A tyrosine in a loop of the bacterial peptidoglycan-associated protein offered an aromatic ring for a binder to settle against, in a site otherwise rich in charged and polar side chains. The design run described here paired this target with a 69-residue helical minibinder. All structures and all changes in binding came from computation, and none was measured.

Target sequence: MKSFFQICLILLVGSVFINCQNKKIAAPTSNYSLQSVYFDYDQDFIRGDATGSMQGNAGYLKQHPNTTVTIEGNCDSRGTNEYNLALGQRRATSSKNYLVNLGISPSRMNTVSYGEEKQVCYNNNESCWQRNRRVDLRR

Starting binder: DGEEVFQLIQQMKRTGDPDEKVALAVRFLAKIEDPEKRKTLQQYLRQKLKKMGVDPDELDRRLEEALAQ

Predicted structure:
């Protein structure tokens, strides 16, 4: 009559598995794409409405763990070349730091600034300037 | 597009000759068929020439001559 000792051992092993199951709930997989991030005039802070775009960018980089990206800083054409080159670099750096805080390794992200020299819109109005105040992510 | 304009700016920066900077801009603008797009890019390239220390009115004069042919 040795079966009662076997039952006690099975019950002890069962209680250990409860903690492991709570840690293995996988988040739903999403299809992410790299998205531009937009800035206010003369600002290098990531706007509150850019949170979704930055989460999408981080999601893309997590789905492609061997990918390196270049974060390209851009400005509208108001101001000097030198000022906008520096502002573009600050925008790229702010975007990189944001992605680091979302768990992306810094070694996977390079920064460059084009300042005002790589416009996507050339009209002299706010709608156009907003389109140029951006960071692009390139793989 | 923006890549073509970016490459033009880099070419203009590489030459030390102000006359060649204007010539590059004129050749680029003269290829643009849409007058409103050409005018918009002309104002942008005037700003770039001015920032490079080149008289932007020289662009206007030479472009007008090129388009009159």
């Amino acid at each position: 009559m040795k079966s009662f000792f076997q039952i006690c051992l099975i019950l002890l092993v069962g209680s250990v598995f409860i903690n492991c199951q709570n840690k293995k709930i996988a988040a739903p997989t999403s299809n992410y794409s790299l998205q531009s991030v937009y800035f206010d005039y003369d600002q290098d802070f990531i706007r509150g409405d850019a949170t979704g775009s930055m989460q999408g960018n981080a999601g893309y980089l997590k789905q492609h763990p061997n990918t390196t990206v270049t974060i390209e800083g851009n400005c509208d054409s108001r101001g000097t070349n030198e000022y906008n080159l520096a502002l573009g670099q600050r925008r790229a750096t702010s975007s990189k730091n944001y992605l680091v805080n979302l768990g992306i390794s810094p070694s996977r992200m390079n920064t460059v600034s084009y300042g005002e020299e790589k416009q996507v819109c050339y009209n002299n109005n706010e709608s156009c300037w907003q389109r140029n105040r951006r960071v692009d992510l390139r793989r | 597009d923006g890549e073509e304009v970016f490459q033009l700016i880099q070419q203009m920066k590489r030459t030390g000759d102000p006359d060649e900077k204007v010539a590059l801009a004129v050749r680029f603008l003269a290829k643009i068929e849409d007058p409103e797009k050409r005018k918009t890019l002309q104002q942008y390239l005037r700003q770039k020439l001015k920032k490079m220390g080149v008289d932007p009115d020289e662009l206007d004069r030479r472009l007008e001559e090129a388009l009159a042919q």

That tyrosine was target Y122, and the starting binder gathered V5 from helix 1 and T40, L41 and Y44 from helix 3 around it. Helix 1 also laid F6 across target Y114, E117 and K118, paired E3 with K118, and met E117 through I9, Q10 and K13. Farther along helix 3, K48 and K51 faced the target's acidic E116 and its surroundings. Each mutant was made from the best design so far and compared with it. Every replacement was in the binder.

The first mutant, V5→L/T40→I/Y44→H, ranked far worse. It could not be placed reliably on the target, so its contacts were unknown. All the original residues had touched target Y122, while T40 had also hydrogen-bonded to target N123 and Y44 to the backbone of target E116. Reshaping so much of this cluster may have spoiled the fit.

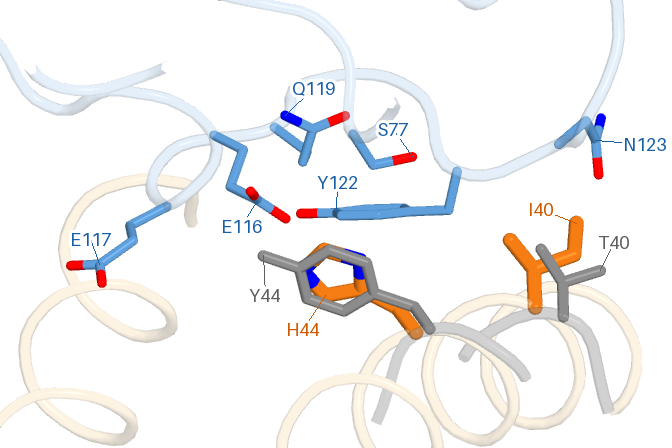
Y44→H and T40→I near target E116, Q119, Y122 and N123, with old side chains in gray, new ones in orange and target residues in blue. Each close-up shows one of several predicted models, with close polar atoms joined by dashes; a bond that most other predictions lack is treated as absent in the text.

Predicted binding was reduced by Y44→H/K48→H/L59→F, again without a dependable model of the complex. Binder K48 had formed salt bridges with target E116 and E117 and a hydrogen bond with N81. Histidine is shorter than either lysine or tyrosine and may have fallen short at both positions. L59, in helix 4, had made no lasting contact.

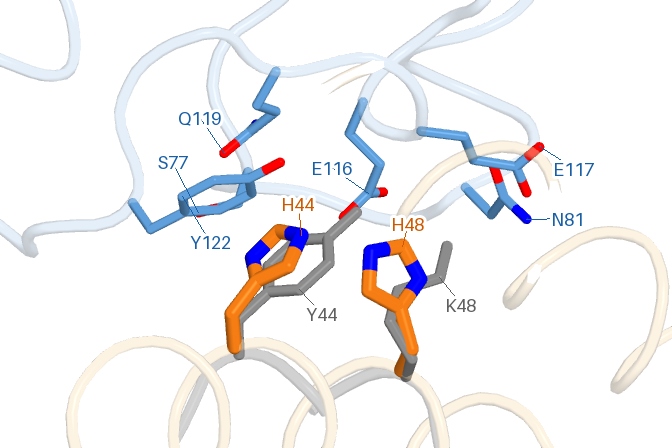
Y44→H and K48→H beside target N81, E116, E117 and Y122.

G2→A/K13→R/Y44→Q was predicted to be severely damaging, and its placement was uncertain. Binder G2 had only grazed the target, and arginine preserved the charge with which K13 had paired with target E117. Glutamine removed the ring at position 44, making it a plausible but unproven culprit.

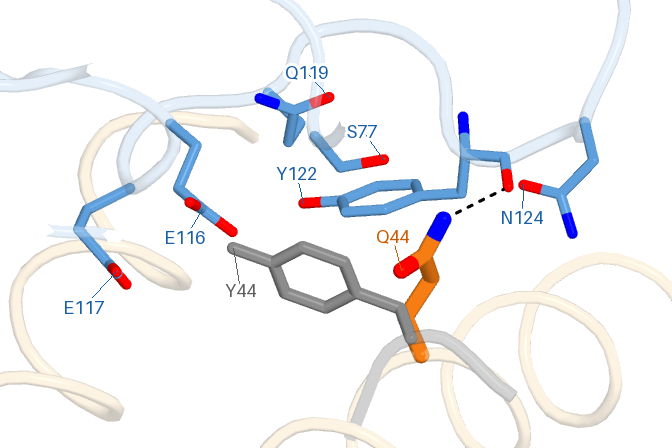
Y44→Q with target S77, E116, Q119 and Y122.

With V5→M/Y44→R/Q47→F, predicted binding fell sharply and no trustworthy arrangement emerged. Flexible methionine and arginine replaced a compact valine and a flat ring beside target Y122, perhaps fitting it less closely. Binder Q47 had only brushed target S77.

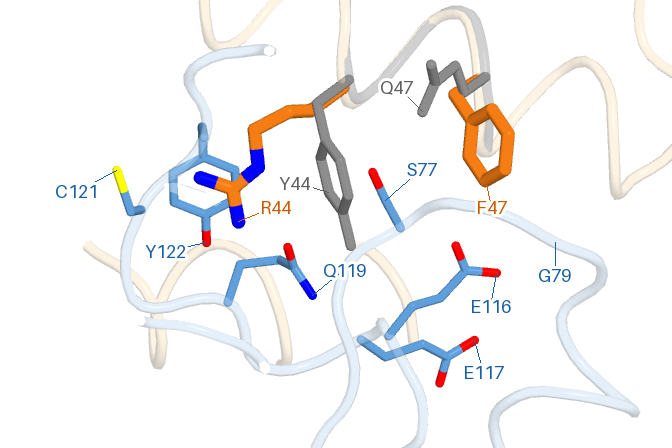
Y44→R and Q47→F, laid onto the earlier design's pose, near target S77, E116 and Y122.

The mutant V5→L/Q10→M ranked worse. Binder L5 still touched target Y122, but M10 merely rested against target E117, where glutamine had made a hydrogen bond. Elsewhere, binder I9 lost contact with E117 and Y44 lost its bond to the E116 backbone. The larger leucine may have nudged its neighbours out of position.

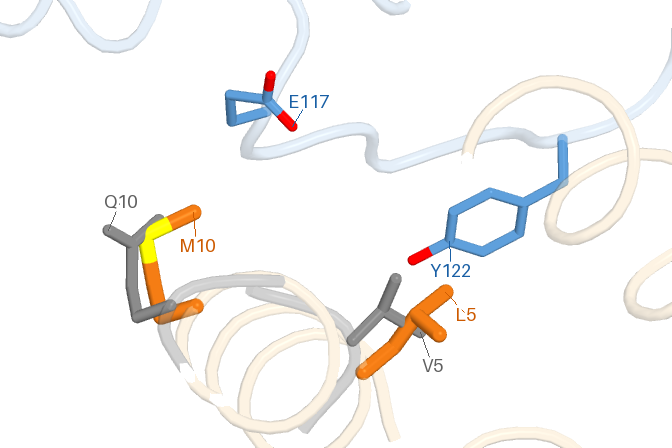
V5→L and Q10→M with target Y122 and E117.

A large drop in predicted binding followed E3→Y/F6→M/L41→I, which the modelling could not seat with confidence. Tyrosine removed the charge that had paired with target K118, methionine removed the ring lying across Y114, E117 and K118, and isoleucine changed the branching beside Y122. Any of these could have contributed.

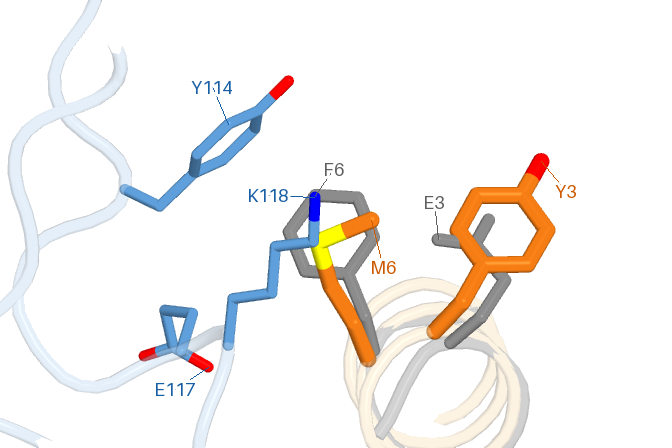
F6→M and E3→Y beside target Y114, E117 and K118.

G2→L/Q47→F/K51→N was predicted to be damaging, and its binding geometry remained unresolved. Binder K51 had formed a salt bridge with target E116 and hydrogen bonds to the backbone of S77 and G79, which short, neutral asparagine was unlikely to reproduce. The other replacements added bulk at the margins of the interface.

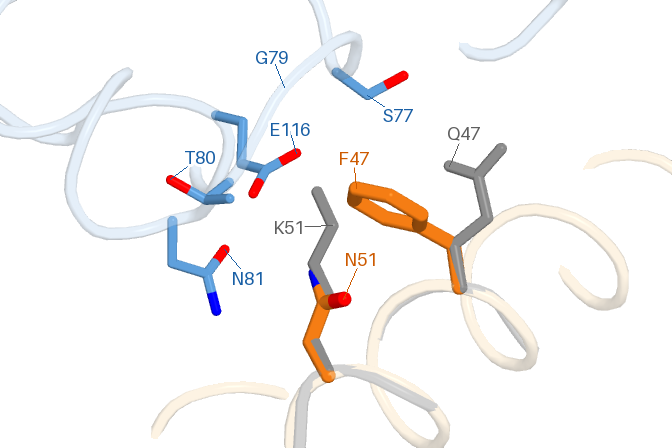
K51→N and Q47→F, superimposed on the earlier design's pose, near target S77, G79 and E116.

Predicted binding was essentially unchanged by I9→L/Q10→R. Leucine took over isoleucine's contact with target E117. Arginine lost the hydrogen bond that Q10 had made to E117 and found no steady partner, suggesting that this bond was dispensable and that a nearby opposite charge did not guarantee a salt bridge. The starting binder remained the best design so far.

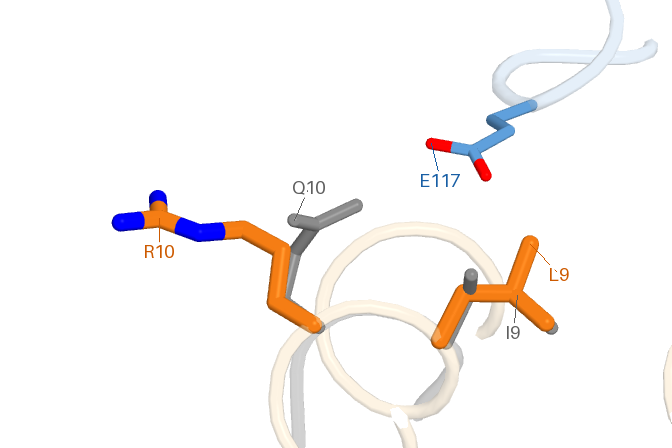
I9→L and Q10→R next to target E117.

Q10→R/L41→F/K51→D ranked much worse and gave no reliable complex. Arginine at position 10 had just been tolerated, so suspicion fell on the other replacements. Aspartate put a negative charge where lysine had paired with target E116, inviting repulsion, and phenylalanine added bulk beside target Y122.

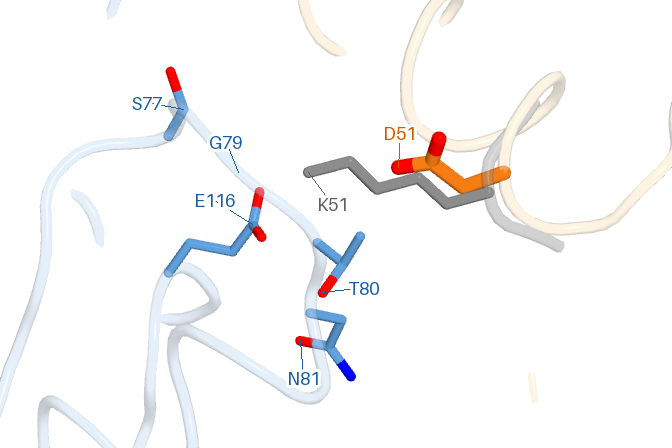
K51→D with target S77, G79 and E116.

The mutant F6→W/L41→K/K51→W was predicted to be tolerated, with no clear gain. Binder W6 covered the same target residues as phenylalanine, and K41 still touched target Y122, presumably through its hydrocarbon stem. W51 traded lysine's interactions for contact with target N81 and a hydrogen bond to E82, while binder K48 lost its salt bridge to E117. The new contacts may have offset the losses, but these replacements were not kept.

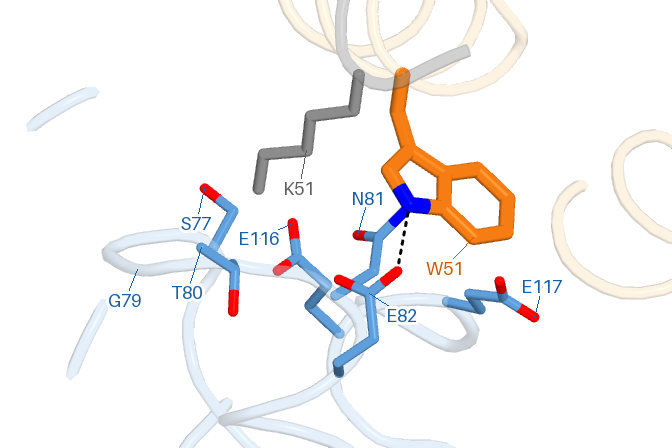
K51→W among target S77, G79, N81, E82 and E116.

For F6→Y/T40→P, predicted binding was greatly improved. Binder Y6 lay against target Y114, E117 and K118, as phenylalanine had. P40 stayed against target Y122 and N123 but gave up threonine's hydrogen bond. These contacts did not explain the gain. Tyrosine's hydroxyl might suit the polar surroundings, and proline might stiffen its part of the binder, but neither was tested alone. Both were carried forward in the new best design so far.

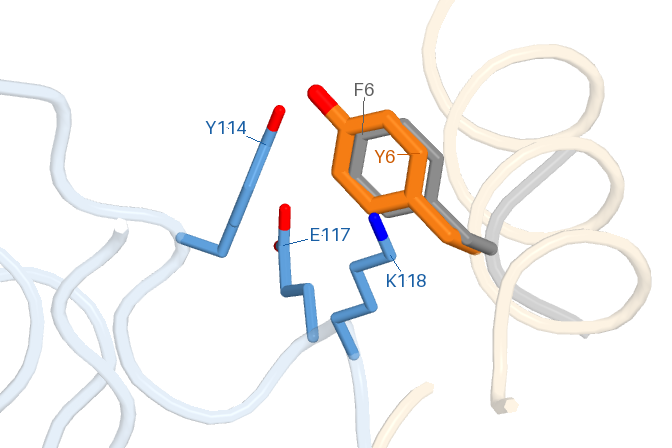
F6→Y against target Y114, E117 and K118.

Y6→W/Y44→N/K51→R ranked far below that design. Binder W6 retained the same neighbours, but N44 touched only target Y122, whereas Y44 had also reached S77, Q119 and the E116 backbone. R51 kept the salt bridge to E116 without the bond to the G79 backbone, and binder K48 lost its links to N81 and E117. Helix 3 appeared to have loosened its hold.

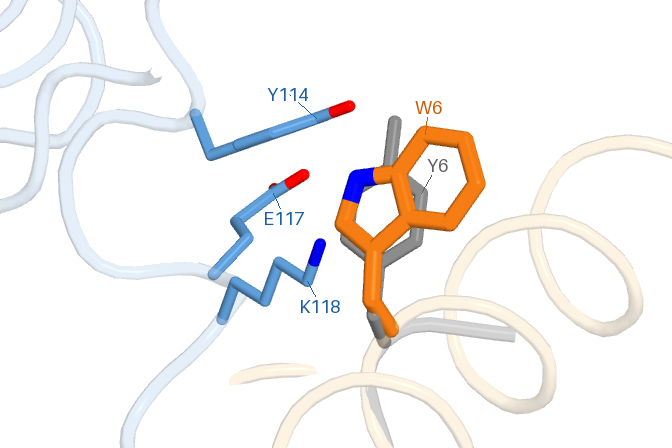
Y6→W beside target Y114, E117 and K118.

Y6→F/I9→V/L41→F was predicted to be strongly damaging. The phenylalanines kept the partners of the residues they replaced, while the smaller V9 scarcely reached target E117. That weakened contact, the missing hydroxyl or crowding at target Y122 could each have mattered.

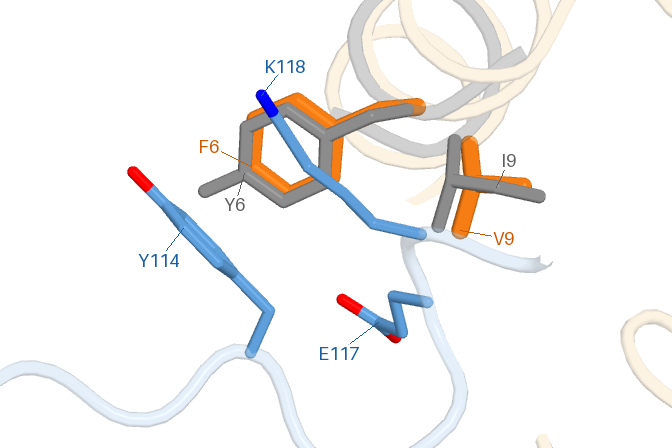
Y6→F and I9→V with target Y114, E117 and K118.

Predicted binding was also greatly reduced by V5→L/Y6→F. Binder F6 kept its usual neighbours, and L5 touched target Q119 as well as Y122, but binder Y44 lost contact with Y122. Leucine at position 5 had now twice coincided with a disturbance of Y44, suggesting that they competed for space. The loss of the hydroxyl at position 6 may have added to the cost.

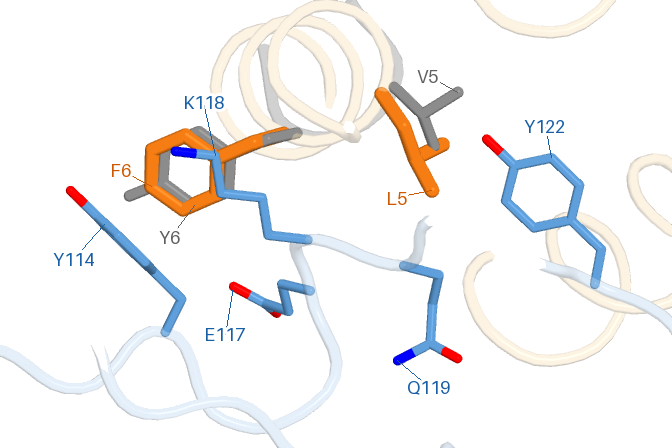
Y6→F and V5→L near target Y114, E117, K118, Q119 and Y122.

The mutant Y6→V/P40→L/K51→R ranked far worse, with no credible placement on the target. Valine was probably too small to cover the stretch from target Y114 to K118. Leucine removed the proline beside Y122 and N123, and arginine changed the shape of the charged group facing E116. Their effects could not be separated.

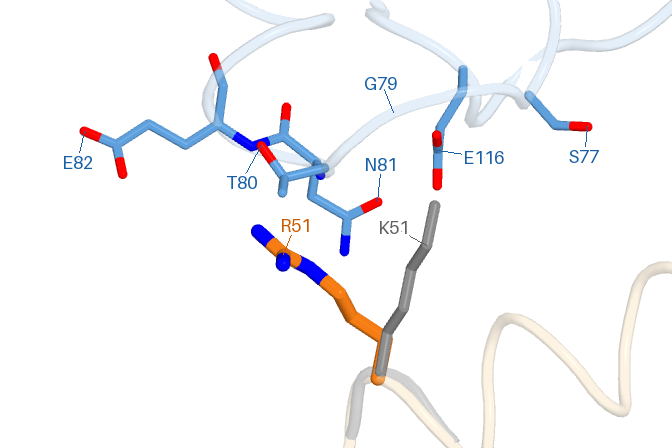
K51→R, overlaid on the earlier design's pose, near target S77, G79 and E116.

I9→L/Y44→L brought a steep decline in predicted binding. Binder L9 maintained contact with target E117, but L44 kept only Y122, losing S77, Q119 and the hydrogen bond to the E116 backbone. Binder K48 also lost its salt bridge to E117, and K51 its bond to G79. Since L9 had been tolerated earlier, position 44 was the likelier cause: leucine offered a hydrophobic surface without tyrosine's reach or hydroxyl.

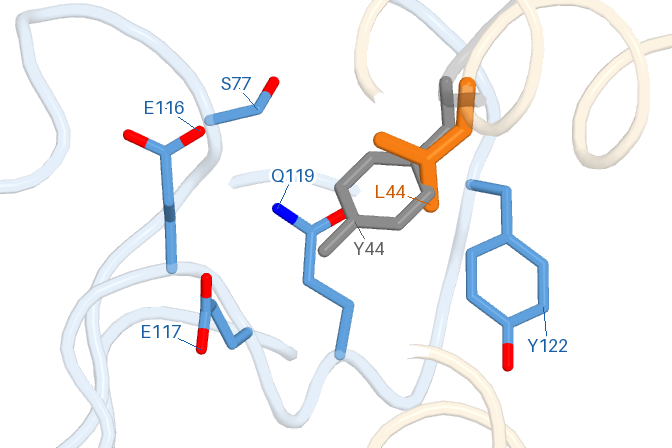
Y44→L with target S77, E116, Q119 and Y122.

G2→N/I9→L/Q43→N was predicted to be advantageous. Where glycine had only skimmed the loop, binder N2 lay against target K118 and hydrogen-bonded to the backbone of K118 and Q119. L9 still touched E117, and position 43 made no steady contact before or after. The new bonds were the most plausible source of the gain, since a small amide suits exposed backbone, although N2 was not tested alone. This mutant became the best design so far.

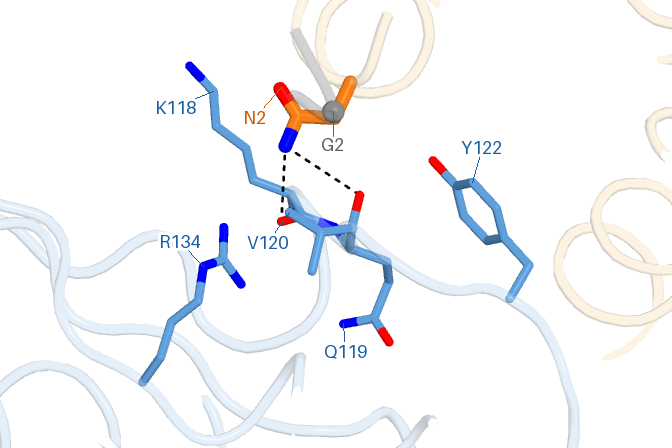
G2→N beside target K118, Q119, V120 and Y122.

L8→V/Q47→N/K48→F ranked better still. Binder F48 rested against target N81 and E117, giving up lysine's hydrogen bond and salt bridges. N47 just brushed target S77, and position 8 stayed out of steady contact. Exposed salt bridges often contribute little because water competes for the charges, so a broad ring covering these side chains may have served better, though the credit could not be assigned. All three replacements were kept.

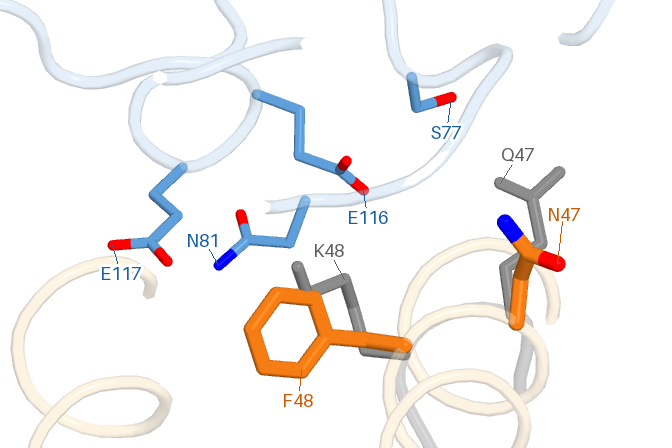
K48→F and Q47→N near target S77, N81, E116 and E117.

Predicted binding was reduced by E3→N/L41→F. Binder N3 hardly touched target K118, with which glutamate had formed a salt bridge, and neighbouring N2 lost its bond to the K118 backbone. F41 still contacted target Y122. E3 may have helped hold the start of helix 1 in place, although every mutant containing F41 had also fared poorly. Neither replacement was kept.

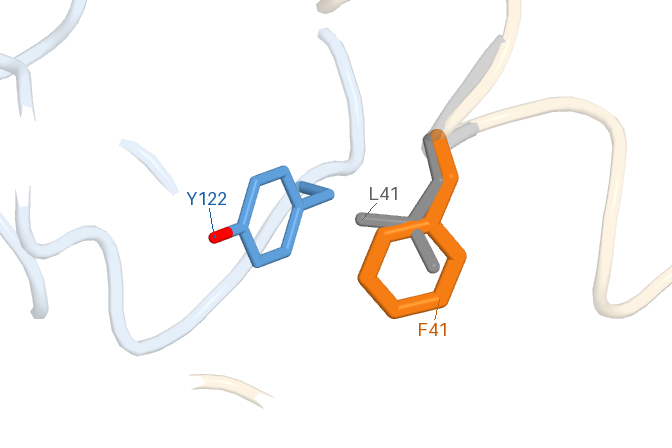
L41→F next to target Y122.

The best design overall therefore carried G2→N/F6→Y/L8→V/I9→L/T40→P/Q43→N/Q47→N/K48→F. It ranked far better than the start, and its interface was modelled with confidence.

Final binder: DNEEVYQVLQQMKRTGDPDEKVALAVRFLAKIEDPEKRKPLQNYLRNFLKKMGVDPDELDRRLEEALAQ

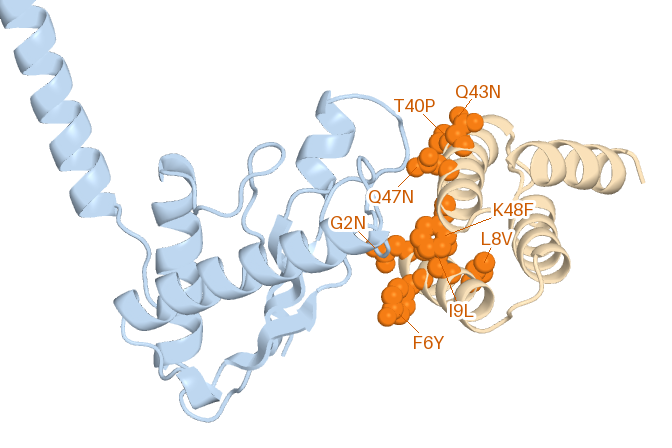
The whole final complex, with the target in pale blue, the binder in pale orange and side chains that differ from the start as orange spheres.

Around target Y122, the predictions favored a close fit from binder V5, P40, L41 and Y44. Tyrosine at position 44 had the strongest support: it touched S77, Q119 and Y122 while bonding to the E116 backbone, and every mutant that replaced it ranked lower. Along helix 1, they favored a small amide at position 2 for the loop backbone, an acid at 3 for target K118, and an aromatic ring, preferably tyrosine, at 6. Target E117 was met by leucine or isoleucine at 9, lysine at 13 and a more dispensable glutamine at 10. On helix 3, the predictions favored phenylalanine at 48 against target N81 and E117, with lysine at 51 reaching E116 and the S77 and G79 backbone, although tryptophan there was tolerated in one combination.

With the caution that replacements were always tested in groups, the predictions argued against larger side chains at 5, phenylalanine at 41, loss of the ring at 6 or 44, loss of the acid at 3, and short polar or acidic residues at 51.